Student: The target is a single-stranded DNA-binding protein from Bacillales, possibly just one domain, and the binder is a nanobody.

Target sequence: MQNLMFVGRLTKEPNLTYSNGIAKCTFPVAVESRVGSQKRIDYLPVVLWRQAAENAAQYLVKGQRVGINGRIKTGSYEINGGPKVPSFEVEALDVQYYDAPKRN

Starting nanobody: QVQLQESGGGLVQAGGSLRLSCTTSGFTDNDYLGSWFRQAPGEEREFVGRIMSVGSAYRYADSVKGRFTISRDNAKNTFYLQMNSLKTEDTAVYYCAALDVSSWRTYWGQGTQVTVSS

This is the structural model for those sequences.
Amino acid sequence: MQNLMFVGRLTKEPNLTYSNGIAKCTFPVAVESRVGSQKRIDYLPVVLWRQAAENAAQYLVKGQRVGINGRIKTGSYEINGGPKVPSFEVEALDVQYYDAPKRN
Amino acid sequence: QVQLQESGGGLVQAGGSLRLSCTTSGFTDNDYLGSWFRQAPGEEREFVGRIMSVGSAYRYADSVKGRFTISRDNAKNTFYLQMNSLKTEDTAVYYCAALDVSSWRTYWGQGTQVTVSS
């Protein structure tokens, strides 16, 4: 069992795509923390699926603050036929929306 | 009950213009985020554009920037997609969608066909 929780801001607009009719929304989240007297920023790649992906893509914008409850999903990729490089994504199980856009 | 109804689709020549409408009903206080999507035959559904509630902030897919414009008329419970400089690759079924912020549920229209002939 794994669980990951963090709060941060989108650094890019959410990217919504469909594959075989399944929605996928991705966005990087900048997470600031303090280690001693220094600030650290980690950029976490977040992925959402299906209805949650469609909702997030319609609601979120660059710079918006979110809370993520999710799990780490590992993978790999190849660059130019080279060796496989490990990668990860944060699969969001729940998203907390802090900055509501105005509707009028 | 929440309903969305697209209208304004049809056949148009390349380089022409067309305006789609999405008429909404059943949303509390018009509290929804409106979007346009499209799906060409044999293709996946794709995002076209989204209305932001703050000022005139809008988001568009790169393929339609500068050609398509979204607007709204809250008095008529309607939001629009103005499509200019149409290309044959814009041929698709166009869907409006609305995320109901109070229920966190997206509702979809039935789609309207846009066909751009050369």
């Amino acid at each position: 069992m794994q669980n990951l929780m963090f709060v941060g801001r989108l650094t890019k607009e959410p990217n919504l795509t469909y594959s075989n009719g399944i929605a996928k929304c991705t966005f990087p989240v900048a997470v600031e923390s303090r280690v001693g007297s220094q600030k650290r920023i980690d950029y976490l790649p977040v992925v959402l699926w299906r209805q949650a992906a469609e909702n997030a893509a319609q609601y979120l914008v660059k710079g918006q603050r979110v809370g993520i409850n999710g799990r780490i999903k590992t993978g790999s990729y190849e660059i130019n036929g080279g060796p496989k490089v490990p990668s990860f994504e944060v699969e969001a199980l729940d998203v907390q929306y802090y900055d509501a856009p105005k509707r009028n | 009950q929440v309903q969305l109804q697209e209208s304004g689709g049809g056949l148009v020549q390349a380089g022409g213009s067309l305006r789609l409408s999405c008429t909404t009903s059943g949303f509390t206080d018009n509290d929804y985020l409106g979007s346009w999507f499209r799906q060409a035959p044999g293709e996946e559904r794709e995002f076209v554009g989204r209305i932001m509630s703050v000022g005139s902030a809008y988001r568009y897919a790169d393929s339609v920037k500068g050609r398509f414009t979204i607007s709204r008329d809250n008095a008529k419970n309607t939001f629009y997609l103005q499509m200019n400089s149409l290309k044959t690759e814009d041929t698709a079924v166009y869907y409006c969608a609305a995320l109901d912020v109070s229920s966190w549920r997206t509702y979809w229209g039935q789609g309207t066909q846009v066909t751009v002939s050369s």

Where is the site?

Tutor: It spans a helix carrying target N55, Q58 and Y59, plus nearby strands and loops. All structures and outcomes here are computed predictions, untested by experiment. Numbering runs sequentially along each chain, not by an antibody scheme. Substitutions are always in the binder, and each variant is compared with the working design, initially the starting nanobody.

Student: Is R50M with L99M likely to strengthen binding? In CDR2, R50 forms a salt bridge with target E13 and hydrogen bonds to the backbone of target A57, Q58 and L60. In CDR3, L99 rests against target N55, Q58 and Y59.

Tutor: No, it probably weakens it greatly. No reliable binding pose emerges. Methionine cannot replace arginine's polar bonds, though either substitution could be responsible.

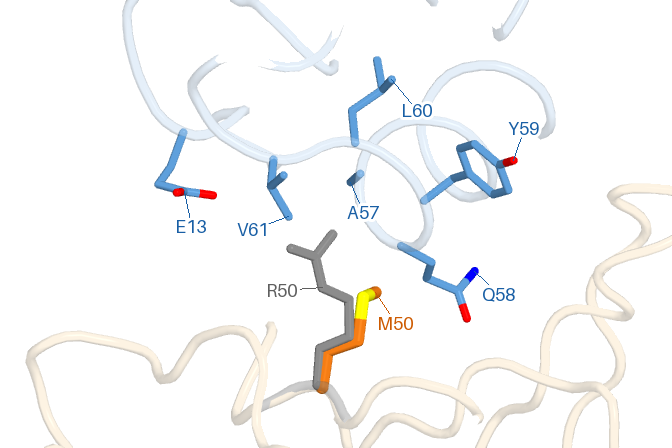
R50M overlaid on the earlier pose, with the old side chain gray, the new one orange, and target residues including E13 and Q58 blue. In every panel, a dashed line is a polar contact in that particular model; a bond that most other predictions lack is treated as absent in the text.

Student: Choose one label for I51T with T106I: beneficial, detrimental, or neutral. I51 in CDR2 has no consistent contact, while T106 in CDR3 hydrogen bonds to target N55 and Q58.

Tutor: Detrimental, with a large predicted loss. The binder's placement becomes uncertain, perhaps because isoleucine has no hydroxyl to offer those amides.

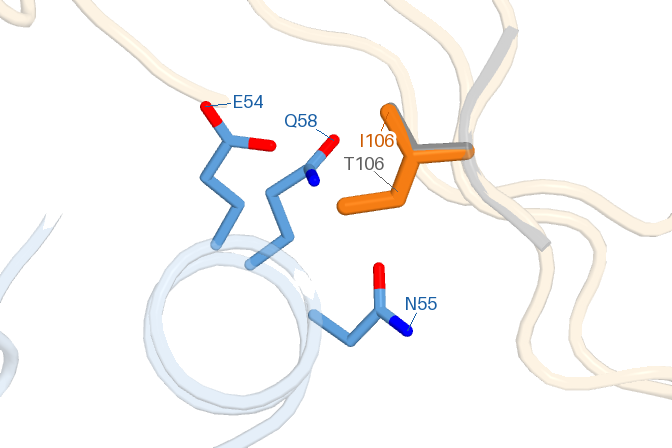
T106I overlaid on the earlier pose, beside target N55 and Q58.

Student: What's the likely effect of R59L with L99I? R59 in CDR2 pairs with target E13, and L99 lies against the target helix.

Tutor: Likely a large loss in binding, with no dependable pose. Leucine removes a charge that complements target E13, and isoleucine's earlier branching may fit the helix poorly.

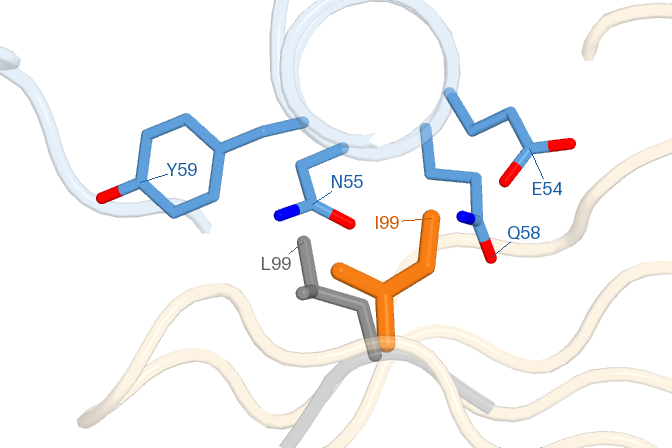
L99I overlaid on the earlier pose, with target N55, Q58 and Y59.

Student: Is I51V with W104Y likely to strengthen binding? I51 has no regular partner. W104 in CDR3 nestles against target N55, Y59 and Y97, and its backbone bonds to that asparagine.

Tutor: No, it probably weakens it sharply, and the new contacts are uncertain. Tyrosine's smaller ring may cover this aromatic patch less well.

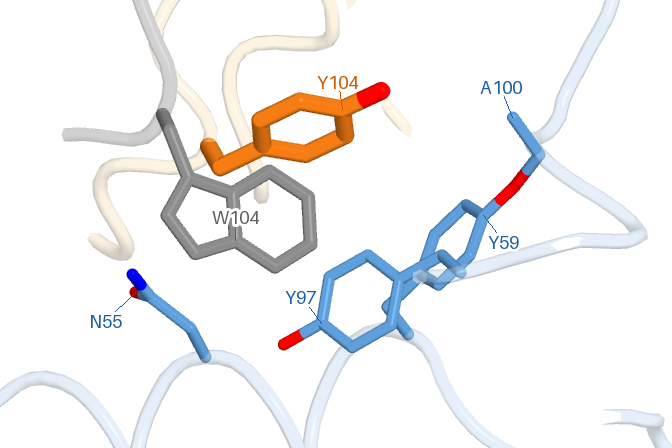
W104Y with target N55, Y59 and Y97.

Student: Which label fits M52F with T106N? M52 in CDR2 touches target V61, and T106 bonds to target N55 and Q58.

Tutor: Strongly detrimental, in a prediction that yields no clear pose. Phenylalanine is stiffer than methionine, and asparagine, though polar, may miss threonine's bonding geometry.

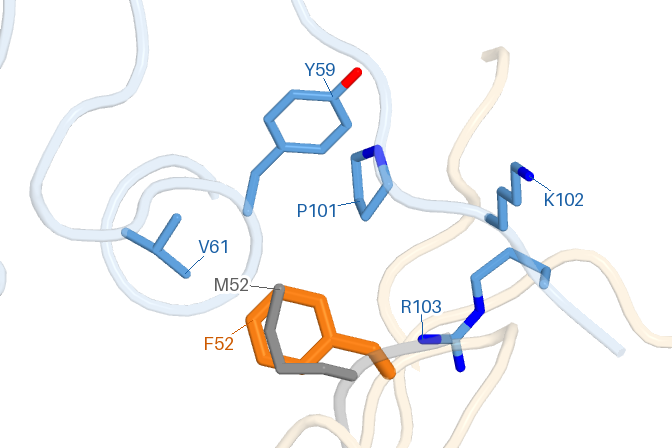
M52F overlaid on the earlier pose, near target Y59, V61 and P101.

Student: What's the likely effect of Y32T with V101P? Y32 in CDR1 makes no lasting contact, and V101 in CDR3 only grazes target Y59.

Tutor: Likely a large loss in binding. The complex is uncertain, and the old contacts explain little. Proline might distort CDR3 by restricting its backbone.

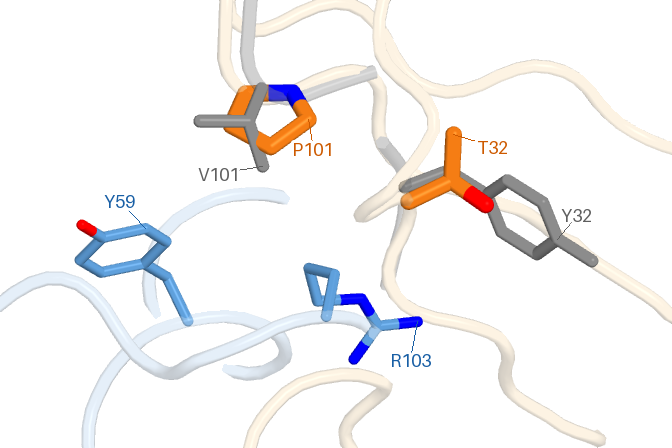
V101P and Y32T overlaid on the earlier pose, with target Y59 and R103.

Student: Is S53R with L99M likely to help? S53 in CDR2 shares a backbone hydrogen bond with target K102, and L99 meets the helix.

Tutor: No, binding probably weakens greatly, and no pose is trustworthy. Arginine may be repelled near target K102 and R103, but L99M has now appeared in two poor variants and could also matter.

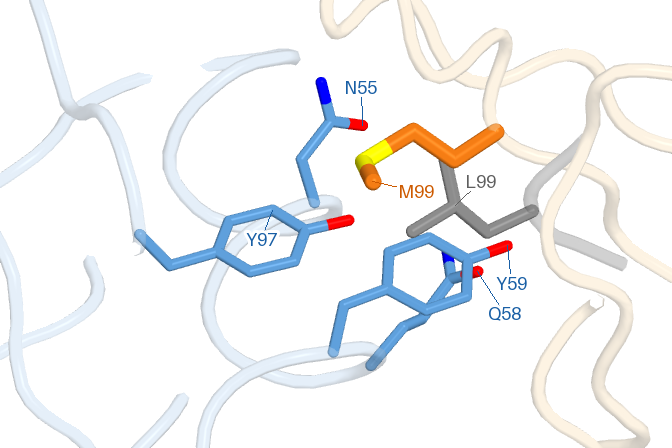
L99M with target N55, Q58, Y59 and Y97.

Student: Choose a label for G34R with S53Y. G34 in CDR1 has no stable contact, while S53 bonds to target K102 through its backbone.

Tutor: Detrimental, by a wide predicted margin. The binder cannot be placed reliably. Both substitutions put bulky side chains where there may be room only for small ones.

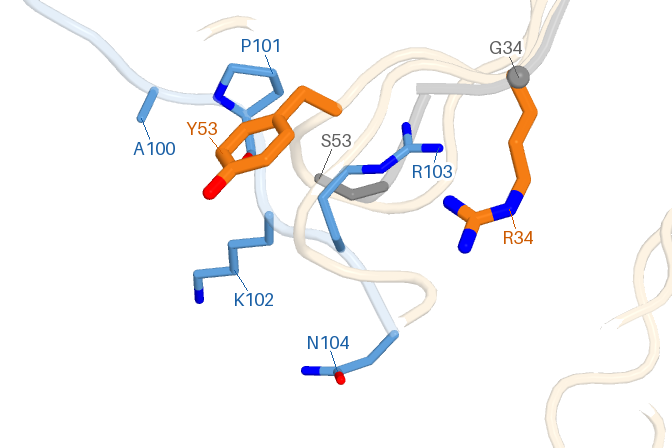
S53Y and G34R overlaid on the earlier pose, with target A100 through N104.

Student: What's the likely effect of G34E with A98Q? G34 lacks a target partner, and A98 in CDR3 just brushes target Q58.

Tutor: Likely a steep loss in binding, again without a settled pose. The contacts don't explain it, though larger side chains might crowd the nanobody's own fold.

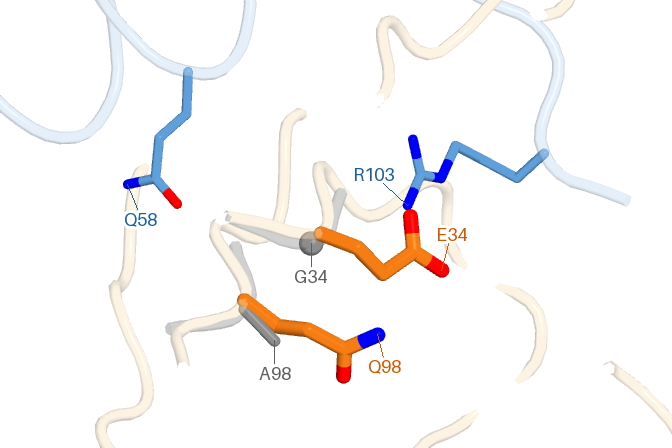
A98Q and G34E overlaid on the earlier pose, with target Q58 and R103.

Student: Is R50L with L99Q likely to strengthen binding? R50 bonds to target E13 and the backbone around target Q58, while L99 leans on the helix.

Tutor: No, it probably weakens it severely, leaving the arrangement unresolved. The pair makes a polar contact nonpolar and a nonpolar side chain polar, and either could hurt. The starting nanobody remains the working design.

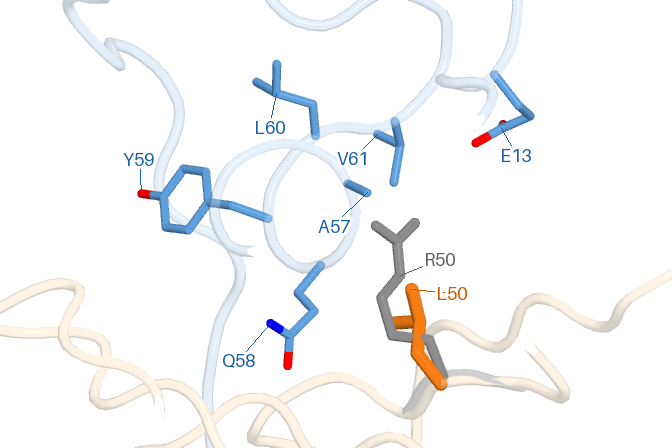
R50L overlaid on the earlier pose, with target E13, A57, Q58 and L60.

Student: Beneficial, detrimental, or neutral for N30P in CDR1 with A57S in CDR2? Neither original residue consistently touches the target.

Tutor: Beneficial, with a large predicted gain, so this becomes the working design. Neither new residue makes a steady contact, and framework residues F37 and E44 lose their packing against target Y18 and N20, respectively. The contacts don't account for the gain, although proline might steady CDR1.

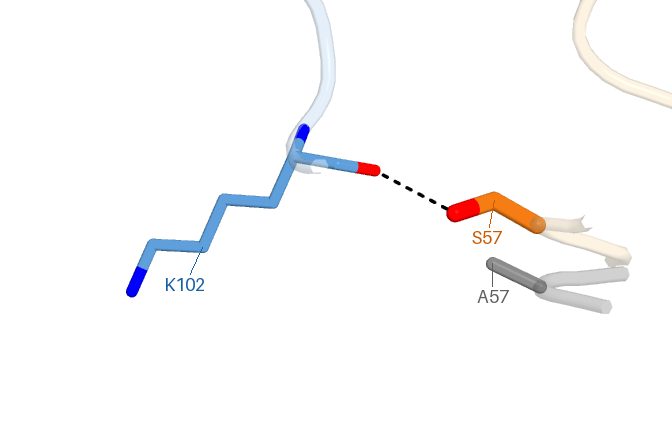
A57S with target K102.

Student: What's the likely effect of Y58T in CDR2 with V101L? In this working design, neither old residue has a persistent contact.

Tutor: Likely a large gain in binding, and both are carried forward. L101 reaches target Y59, plausibly because leucine extends farther toward the ring, while T58 has no regular partner. Binder L33 gains contact with target Q58, and M52 with target Y59. Binder R59 takes over from R50 in bonding to target L60's backbone, giving up its bond to target P14's. Either substitution could drive that adjustment.

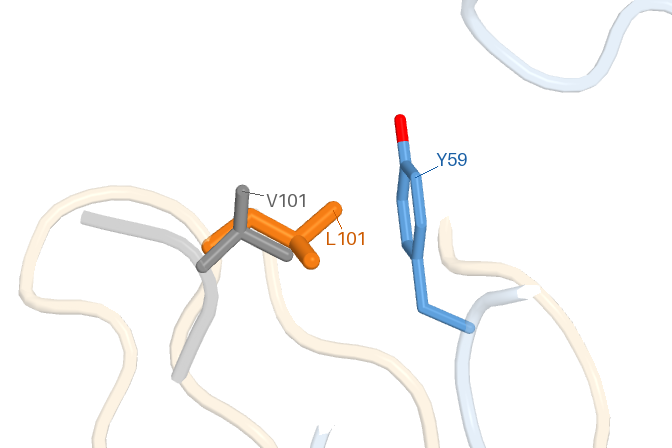
V101L with target Y59.

Student: Is R50S with M52L likely to strengthen binding? R50 now lies against target Q58 and bonds to its backbone, and M52 touches target Y59 and P101.

Tutor: No, it probably weakens it greatly. S50 hardly reaches target Q58, and L52 keeps only target P101, suggesting that both are too short. Binder E44 also loses contacts with target S19 and N20, and R59 its packing against target E13.

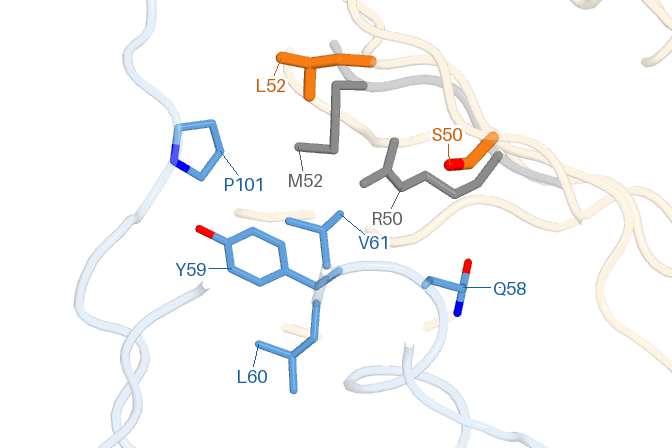
R50S and M52L with target Q58, Y59 and P101.

Student: Choose a label for L99Y with W104K. L99 contacts target N55 and Q58, and W104 covers target N55, Y59 and Y97.

Tutor: Detrimental, as predicted binding falls. Y99 settles against target N55, Y59 and Y97 but leaves target Q58, while K104 retains only the backbone bond to target N55. The new tyrosine apparently cannot make up for the lost tryptophan and leucine packing.

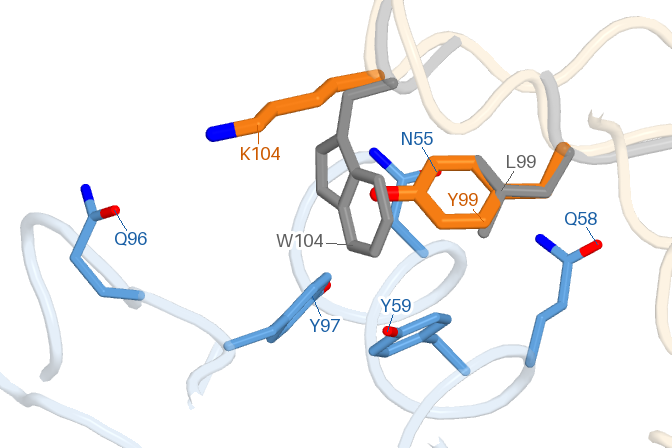
L99Y and W104K with target N55, Q58, Y59 and Y97.

Student: What's the likely effect of L33I with R59W? L33 in CDR1 sits against target Q58 and Y59. R59 pairs with target E13, touches target P14 and bonds to the backbone of target A57 and L60.

Tutor: Likely a large loss in binding, with no credible pose. Tryptophan, like leucine earlier, cannot form the salt bridge, though isoleucine's shape may contribute too.

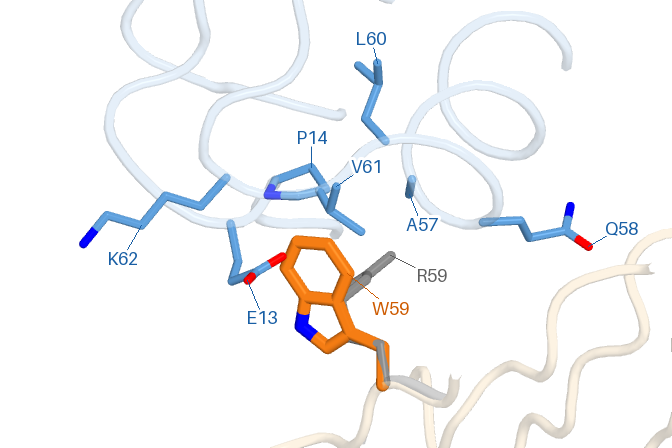
R59W overlaid on the earlier pose, with target E13, P14, A57 and L60.

Student: Is V54D with S56G likely to strengthen binding? Both positions are in CDR2, without steady contacts.

Tutor: Yes, likely, and both join the working design. D54 forms a salt bridge with target R103, and G56 bonds backbone to backbone with target N104. Binder T58's backbone also bonds to target N104, and R50 gains a bond to target Y59's backbone. Aspartate suits this basic stretch, and glycine may let the loop bend toward it.

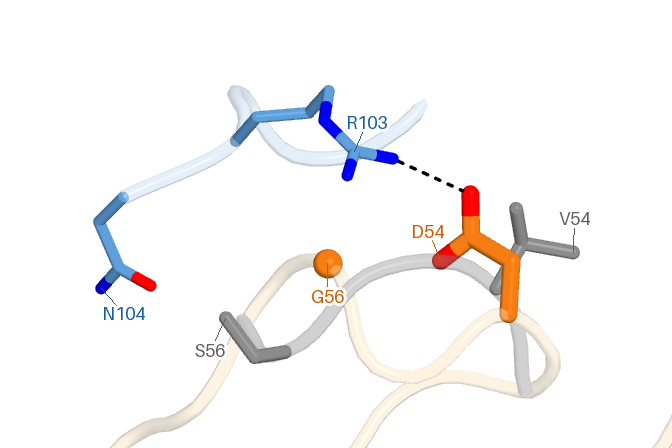
S56G and V54D with target R103 and N104.

Student: Which label fits R50Y with A97Y? R50 bonds to the backbone of target Q58 and Y59, and A97 in CDR3 skims target Q58.

Tutor: Detrimental, with a large predicted loss and no well-defined complex. The added rings may crowd target Q58, and tyrosine may not reproduce arginine's hydrogen bonds.

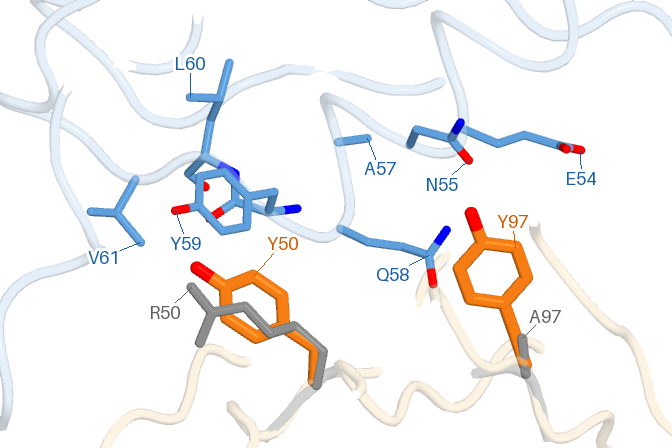
R50Y and A97Y overlaid on the earlier pose, with target N55, Q58 and Y59.

Student: What's the likely effect of L33E with D54S? L33 presses against target Q58 and Y59, and D54 pairs with target R103.

Tutor: Likely a major loss in binding. The new contacts are uncertain, but glutamate may bury a charge against the helix, while serine gives up the salt bridge.

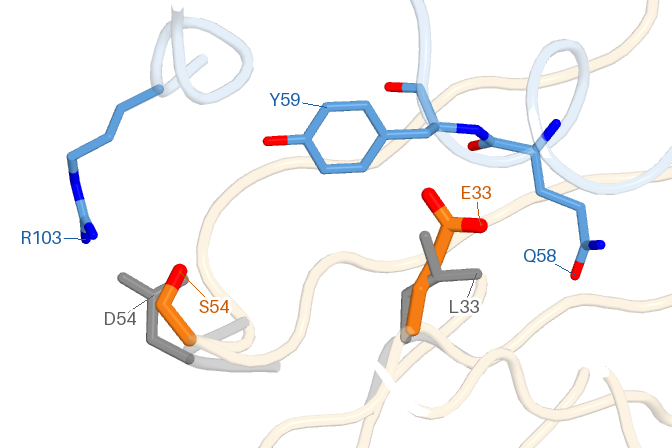
L33E and D54S overlaid on the earlier pose, with target Q58, Y59 and R103.

Student: Is L33N with W104F likely to strengthen binding? L33 meets target Q58 and Y59, and W104 spans target N55, Y59 and Y97.

Tutor: No, it probably weakens it. N33 trades packing for a hydrogen bond to target Q58's backbone, while R50 loses its bonds to the target backbone. F104 keeps both target tyrosines and the backbone bond, but no longer lies against target N55. Thinner coverage of the helix may explain the loss.

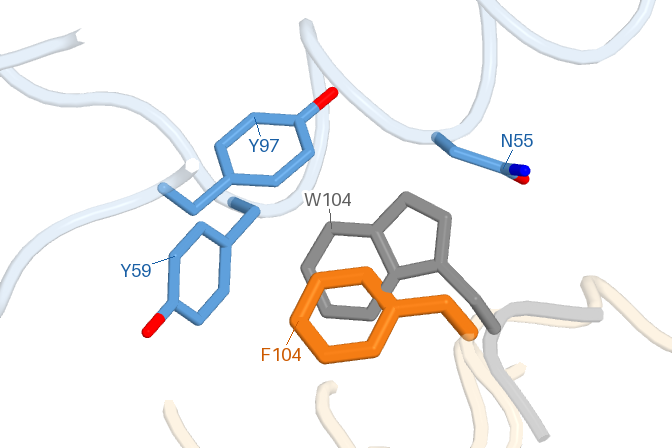
W104F with target N55, Y59 and Y97.

Student: Which design comes out best overall?

Tutor: The one carrying N30P, V54D, S56G, A57S, Y58T and V101L. It is predicted to bind far better than the start, with a confidently modelled interface.

Its sequence is: QVQLQESGGGLVQAGGSLRLSCTTSGFTDPDYLGSWFRQAPGEEREFVGRIMSDGGSTRYADSVKGRFTISRDNAKNTFYLQMNSLKTEDTAVYYCAALDLSSWRTYWGQGTQVTVSS

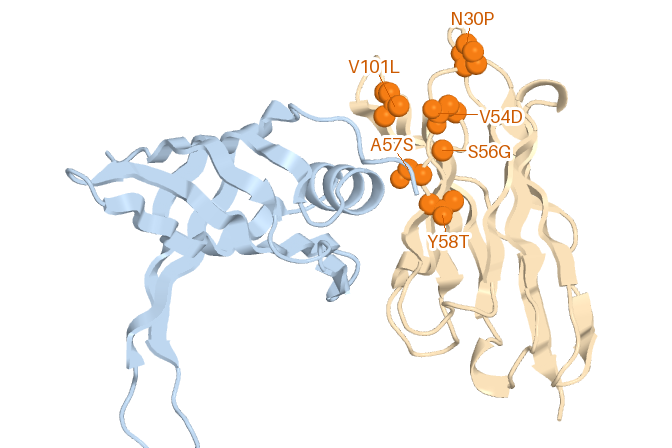
The final complex, with the target pale blue, the binder pale orange, and side chains that differ from the start as orange spheres.

Student: What does this target want from a binder?

Tutor: The predictions favor hydrophobic cover over the target helix, from binder L33, M52, L99, L101 and W104, with the tryptophan also reaching target Y97. Binder S35 and T106 offer hydroxyls to target Q58, while framework F37, E44 and R45 meet the stretch from target L16 to N20.

They also favor arginine at binder positions 50 and 59, for the target's backbone and its E13, respectively. CDR2 follows the target's tail, with acidic D54 beside target R103, S57 bonding to target K102's backbone, and G56 and T58 bonding to target N104.

Substitutions come in pairs, so individual roles remain inferences. Still, the predictions argue against replacing either arginine, shrinking W104, swapping out L99 or T106, making L33 polar, or adding bulk at binder G34 and S53.